# Tuning a nanobody against a YruB-family glutaredoxin-like protein

The surface this nanobody covers is a helical face of a YruB-family glutaredoxin-like protein, together with neighboring loops that offer both nonpolar side chains and exposed backbone. All structures and binding effects here come from computer prediction, not from laboratory measurement.

Target sequence: MTESSVQNQASEISTVKVYSTPVCPYCQMAKDFLKKNNIAYQEIDVSKNEQSFQEMVQRSGQMGVPVLDVKGTIVVGFNRRAIAQLLDIQLDL

Starting nanobody: QVQLQESGGGLVQAGGSLRLSCAASGRTDNIETMGWFRQAPGTEREFVAAIMVDTGSQYYADSVKGRFTISIDKAKNTVYLQMNSLKPEDTAVYYCAAFTEEDPSDGKQYWGQGTQVTVSS

Numbering runs sequentially along each chain rather than following an antibody scheme. Each trial modifies the best design so far and is compared with it.

## Trial 1: Position 101

Methionine in place of Glu101, in CDR3, is predicted to be helpful. Glutamate lies against the target's Tyr26; methionine keeps that contact and also reaches Gly77, while binder Ser105 meets target Asn79. An uncharged side chain probably sits more comfortably beside the aromatic ring. The mutation is carried forward.

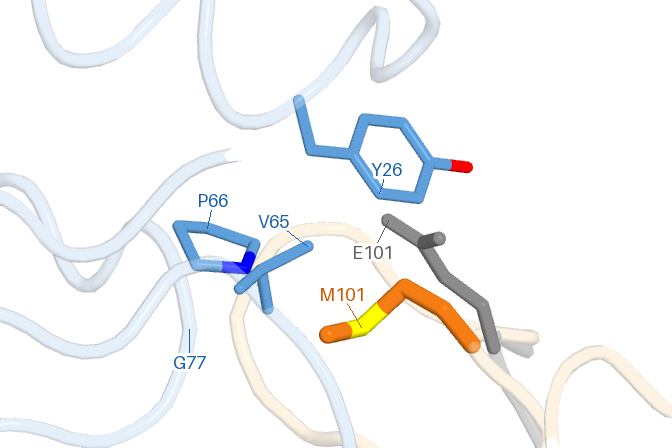
Methionine (orange) in place of Glu101 (gray), with the target's Tyr26, Val65, Pro66 and Gly77 in blue. Throughout, dashed lines are the polar contacts of just the one model drawn; the text goes by what most predictions agree on, which may be fewer bonds.

## Trial 2: Position 58

With threonine in place of Gln58, in CDR2, the prediction is harmless, with no real gain. Either residue only grazes the target's Glu50, so little seems to be at stake. Gln58 stays.

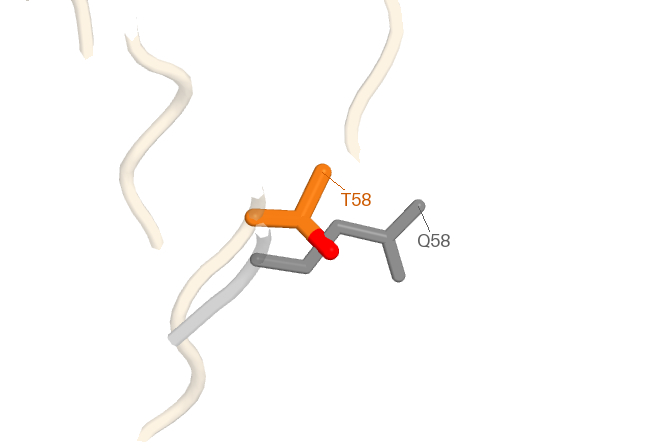
Threonine in place of Gln58, with no target residue near enough to draw.

## Trial 3: Position 55

Leucine in place of Thr55, also in CDR2, is predicted to be helpful. Threonine has no consistent partner, whereas leucine reaches the target's Thr21 and Val23, plausibly burying their nonpolar surfaces. Binder Met52 also gains contact with Thr21, and binder Ser57 hydrogen-bonds to the backbone of target Ser47. Leu55 joins Met101 in the best design so far.

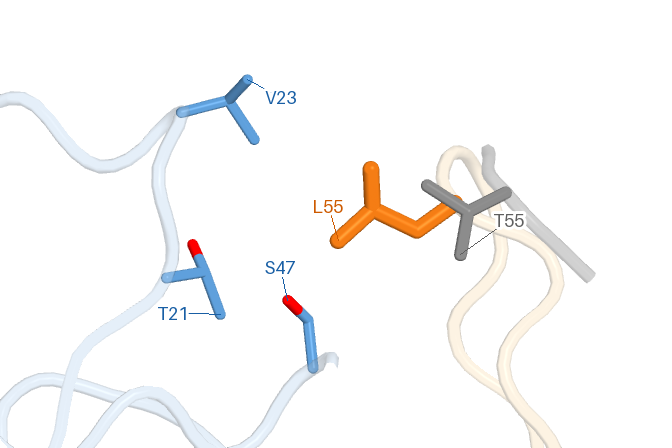
Leucine in place of Thr55, near the target's Thr21, Val23 and Ser47.

## Trial 4: Position 33

Isoleucine in place of Thr33, in CDR1, is predicted to be harmful and is dropped. It touches the target's Phe53 and Met63 but lacks the hydroxyl that bonds to the Met63 backbone. CDR2 also loses contacts with target Thr21, Ser47 and Phe53, suggesting that the extra bulk disturbs the neighboring loop.

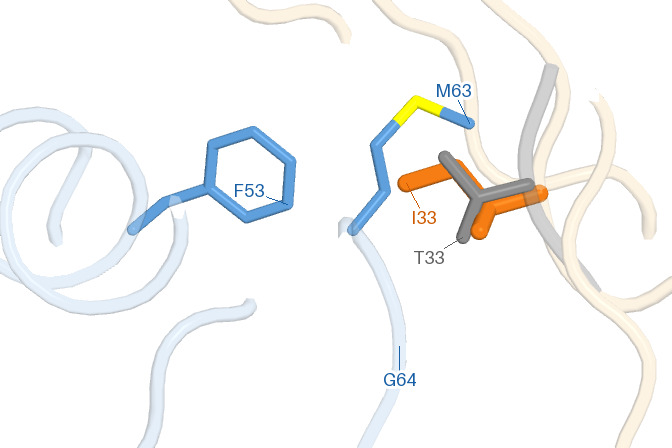
Isoleucine in place of Thr33, with the target's Phe53, Met63 and Gly64.

## Trial 5: Position 108

Asparagine in place of Lys108, in CDR3, is predicted to be very harmful. Lysine only brushes the target's Gln62 and asparagine its Gly64, so direct contacts do not explain the drop. Other contacts reshuffle: binder Glu32 gains a hydrogen bond to target Thr21, while binder Thr33 loses its bond and Leu55 leaves Thr21. Lys108 stays.

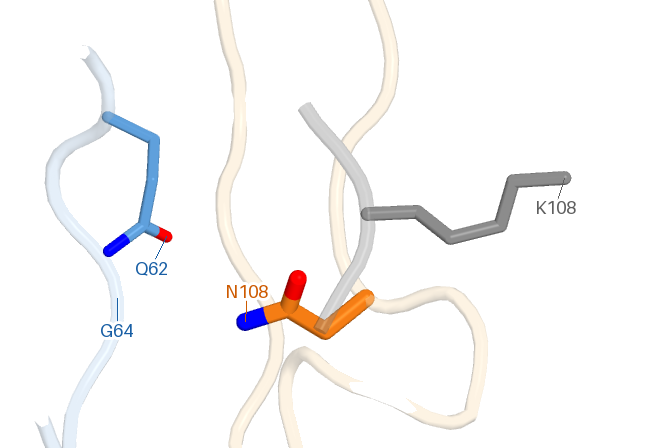
Asparagine in place of Lys108, near the target's Gln62 and Gly64.

## Trial 6: Position 59

Phenylalanine in place of Tyr59, in CDR2, comes out as harmless in the prediction. The hydrogen bond to the target's Val46 backbone disappears, but the ring still covers Glu50 and Phe53 and now rests against Val46 and Ser47. Added packing may offset the missing hydroxyl. With no net benefit, Tyr59 remains.

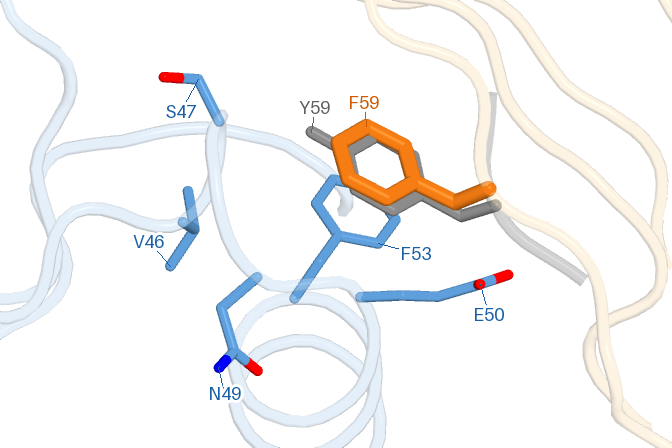
Phenylalanine in place of Tyr59, with the target's Val46, Ser47, Glu50 and Phe53.

## Trial 7: Positions 55 and 57

Phenylalanine in place of Leu55 and lysine in place of Ser57 are together predicted to be harmless. In CDR2, the ring keeps the target's Val23 but not Thr21, and lysine gives up the hydrogen bond to target Ser47. Neither lost contact appears indispensable, but the pair brings no improvement and is not kept.

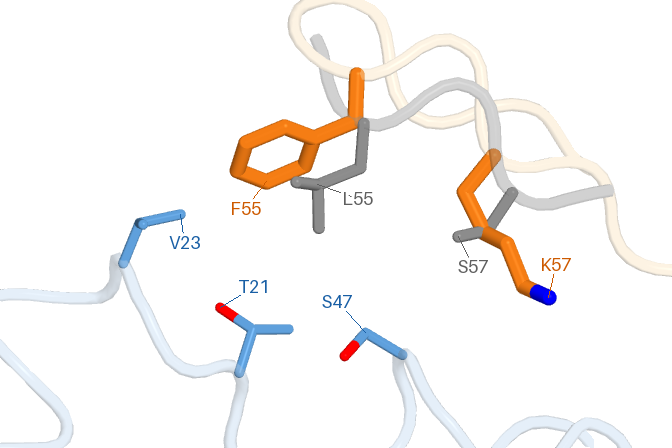
Phenylalanine in place of Leu55 and lysine in place of Ser57, near the target's Thr21, Val23 and Ser47.

## Trial 8: Position 55

The prediction for glycine in place of Leu55 is harmful. Without a side chain, this position loses the target's Thr21 and Val23. Binder Met52 also lets go of target Thr21 and Phe53, and binder Ser57 loses its hydrogen bond. Leucine, which stays, may help seat the whole of CDR2.

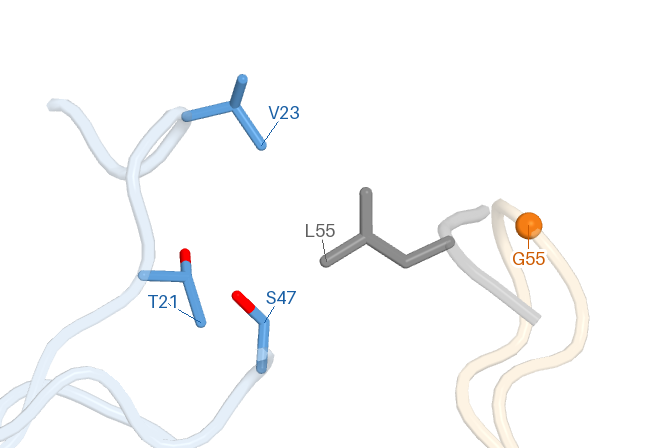
Glycine in place of Leu55, with the target's Thr21, Val23 and Ser47.

## Trial 9: Positions 52 and 105

Tyrosine in place of Met52 (CDR2), combined with glutamine in place of Ser105 (CDR3), is predicted to be severely harmful. Position 52 still meets the target's Thr21 and Phe53, and position 105 its Asn79. However, binder Leu55, Ser57 and Pro104 all lose contacts. The larger side chains may shift their loops, though neither can be blamed individually. Both are discarded.

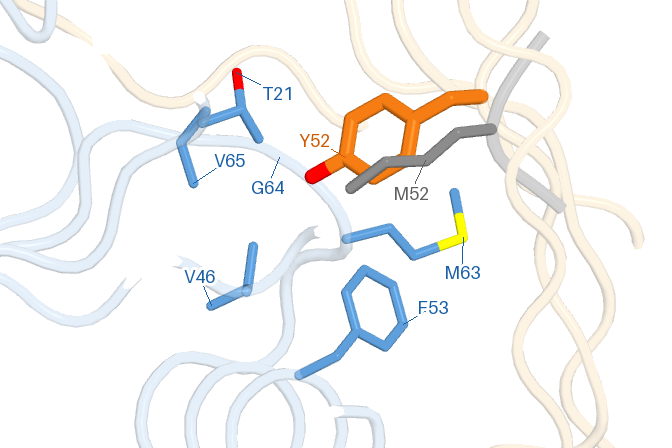
Tyrosine in place of Met52, with the target's Thr21, Val46, Phe53 and Met63.

## Trial 10: Positions 55 and 107

Isoleucine in place of Leu55 plus glutamate in place of Gly107 is predicted to be harmful. Isoleucine, branched closer to the backbone, touches the target's Ser47 instead of Thr21 and Val23. In CDR3, where glycine only skims target Val76, glutamate brings a charge against Tyr26 and Gly77. Either change could be responsible, and neither is kept.

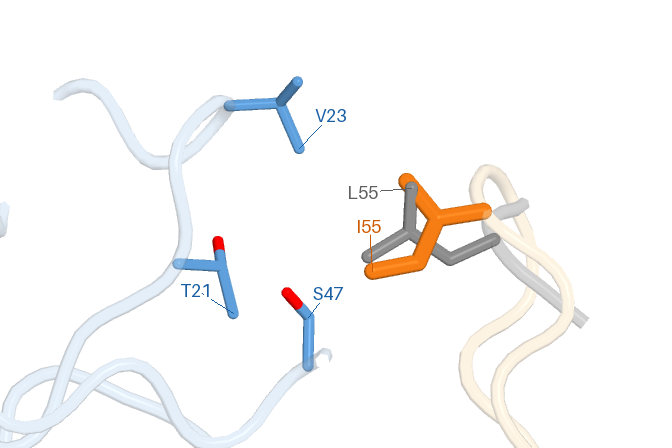
Isoleucine in place of Leu55, near the target's Thr21, Val23 and Ser47.

## Trial 11: Positions 33 and 35

Leucine in place of Thr33 and alanine in place of Gly35, both in CDR1, are predicted to be strongly harmful. The complex can no longer be modelled with confidence, so there are no new contacts to interpret. Both original residues lie by the target's Met63, making crowding a possible cause. They stay.

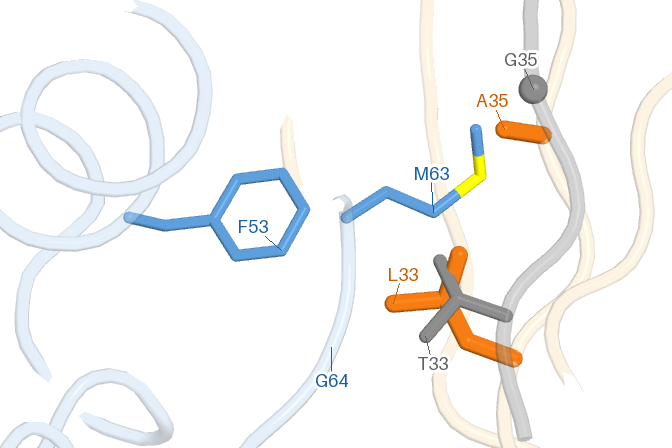
Leucine in place of Thr33 and alanine in place of Gly35, with the target's Phe53, Met63 and Gly64.

## Trial 12: Positions 97 and 99

For isoleucine in place of Ala97 with tryptophan in place of Phe99, both in CDR3, the prediction is harmful. Position 97 still touches the target's Met63. Tryptophan keeps phenylalanine's contacts with Met63 and Gly64, hydrogen-bonds to Gln62 and reaches Val65. Yet binder Ser57, Ser105 and Gln109 lose contacts, perhaps because the combined bulk fits poorly. The pair is dropped.

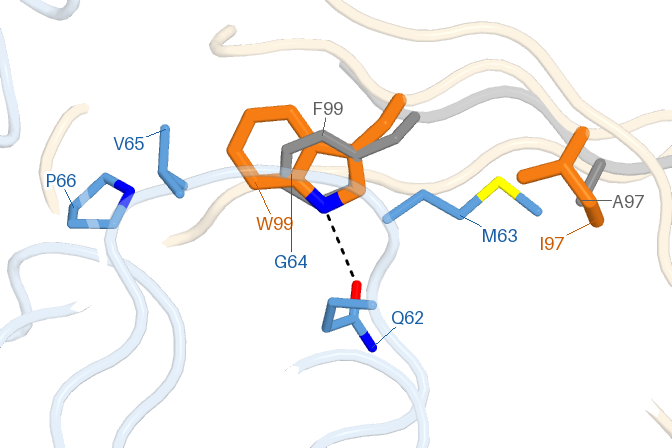
Isoleucine in place of Ala97 and tryptophan in place of Phe99, beside the target's Gln62 through Pro66.

## Trial 13: Positions 99 and 101

Serine in place of Phe99 and glutamine in place of Met101 are jointly predicted to be helpful. Phenylalanine lies across the target's Gln62, Met63 and Gly64; serine keeps Met63 and hydrogen-bonds to the Gly64 backbone. Glutamine gives up methionine's contact with target Pro66, retains Tyr26 and bonds to the Val65 backbone.

This target loop seems to welcome polar partners from CDR3, even though binder Thr33 loses its hydrogen bond. Credit cannot be divided between the mutations, and both enter the best design so far.

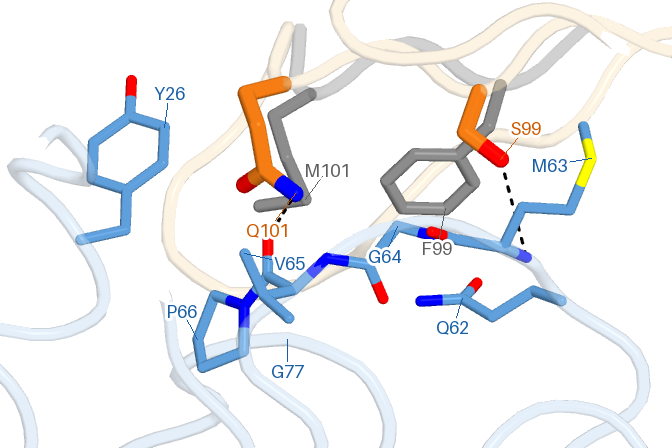
Serine in place of Phe99 and glutamine in place of Met101, with the target's Tyr26, Met63, Gly64 and Val65.

## Trial 14: Positions 55 and 105

Histidine in place of Leu55, alongside methionine in place of Ser105, is predicted to be harmful. Histidine keeps the target's Val23 but loses Thr21, while position 105 remains at the fringe of Val76, Phe78 and Asn79. A polar ring may suit Val23 poorly, but methionine's effect is not separated out. Neither is retained.

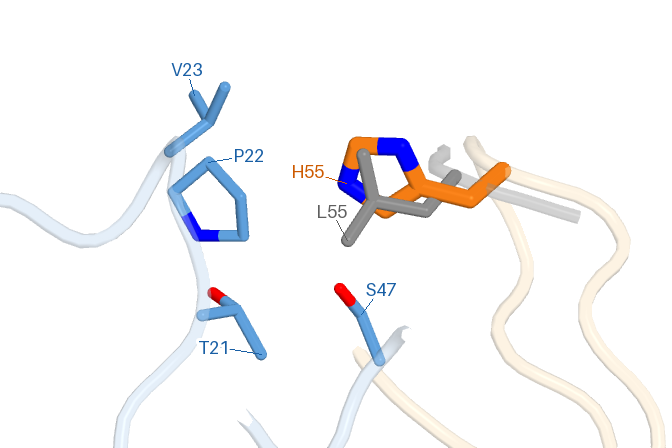
Histidine in place of Leu55, near the target's Thr21, Pro22, Val23 and Ser47.

## Trial 15: Position 109

On its own, leucine in place of Gln109, in CDR3, is predicted to be harmful. It touches the target's Gln62 and Met63 but cannot reproduce glutamine's hydrogen bonds to the Gly61 and Met63 backbone. New bonds from binder Thr33 and Gly107 apparently do not compensate, so Gln109 stays.

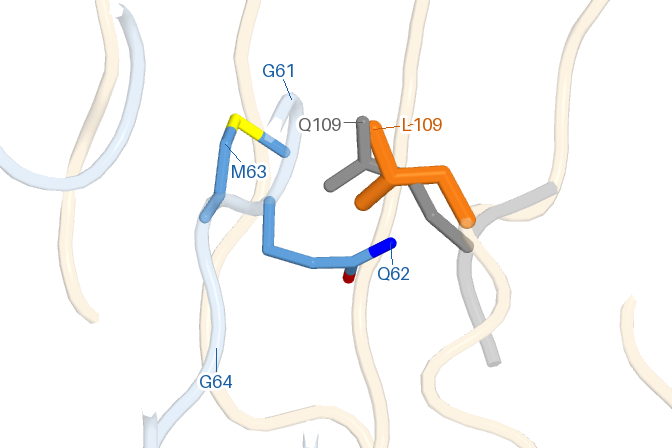
Leucine in place of Gln109, beside the target's Gly61 through Gly64.

## Trial 16: Position 104

Asparagine in place of Pro104, in CDR3, is predicted to be harmless. Proline's contact with the target's Tyr26 goes, but the backbone-to-backbone hydrogen bond with target Phe78 survives. Binder Glu32, Gln101 and Asp103 gain contacts while CDR2 loses its hold on target Ser47, apparently an even trade. Pro104 remains.

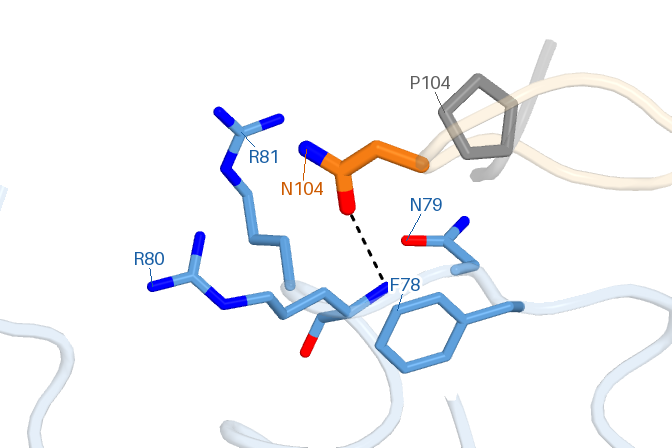
Asparagine in place of Pro104, with the old binder overlaid on the new pose, near the target's Phe78 through Arg81.

## Trial 17: Positions 104 and 105

Glycine in place of both Pro104 and Ser105 is harmless according to the prediction. The backbone of Gly104 bonds to the target's Tyr26, and Gly105 takes over the backbone pairing with target Phe78. This stretch of CDR3 seems able to work through its main chain. The pair offers no gain and is not adopted.

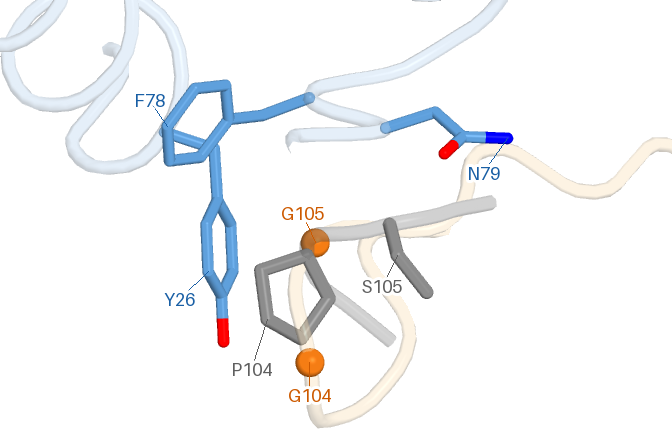
Glycine in place of Pro104 and Ser105, with the target's Tyr26, Phe78 and Asn79.

## The resulting design

The overall best comes from trial 13 and differs from the start by Leu55, Ser99 and Gln101. It is predicted to be far better than the starting nanobody, although its modelled interface is only moderately confident.

Final nanobody: QVQLQESGGGLVQAGGSLRLSCAASGRTDNIETMGWFRQAPGTEREFVAAIMVDLGSQYYADSVKGRFTISIDKAKNTVYLQMNSLKPEDTAVYYCAASTQEDPSDGKQYWGQGTQVTVSS

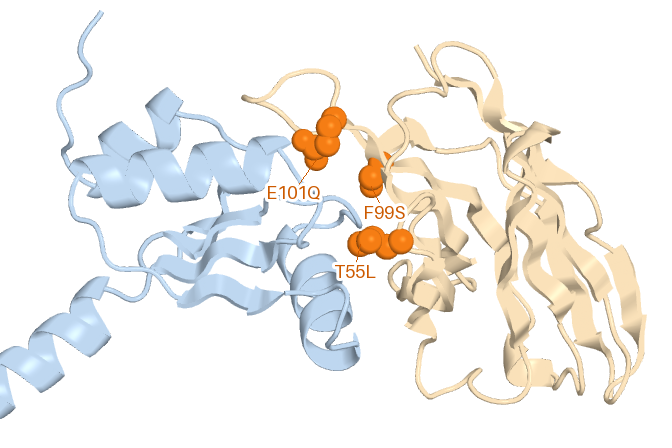
The final complex, with the target pale blue, the binder pale orange and the changed side chains as orange spheres.

## What this target wants from a binder

The predictions favor nonpolar cover for the target's Phe53, Val57 and Met63, supplied by binder Phe37, Phe47, Ala50, Met52 and the ring at position 59. Binder Lys65 adds a salt bridge to target Glu50, though it and the other framework contacts are untested. Target Thr21 and Val23 favor a sizeable hydrophobic residue at binder position 55, with leucine the best supported.

Along the target's Gly61 to Val65 loop, the predictions favor side chains that hydrogen-bond to backbone: the binder's Ser99 and Gln101 as a pair, and Gln109. Position 101 does better uncharged beside target Tyr26. Positions 58 and 104 appear more forgiving.

They argue against glycine at binder position 55, leucine at 109, asparagine at 108, and extra bulk around 33, 35, 97 and 99. The pairing of Tyr52 with Gln105 is also best avoided. Throughout, a new contact is worth weighing against what the rest of the interface loses.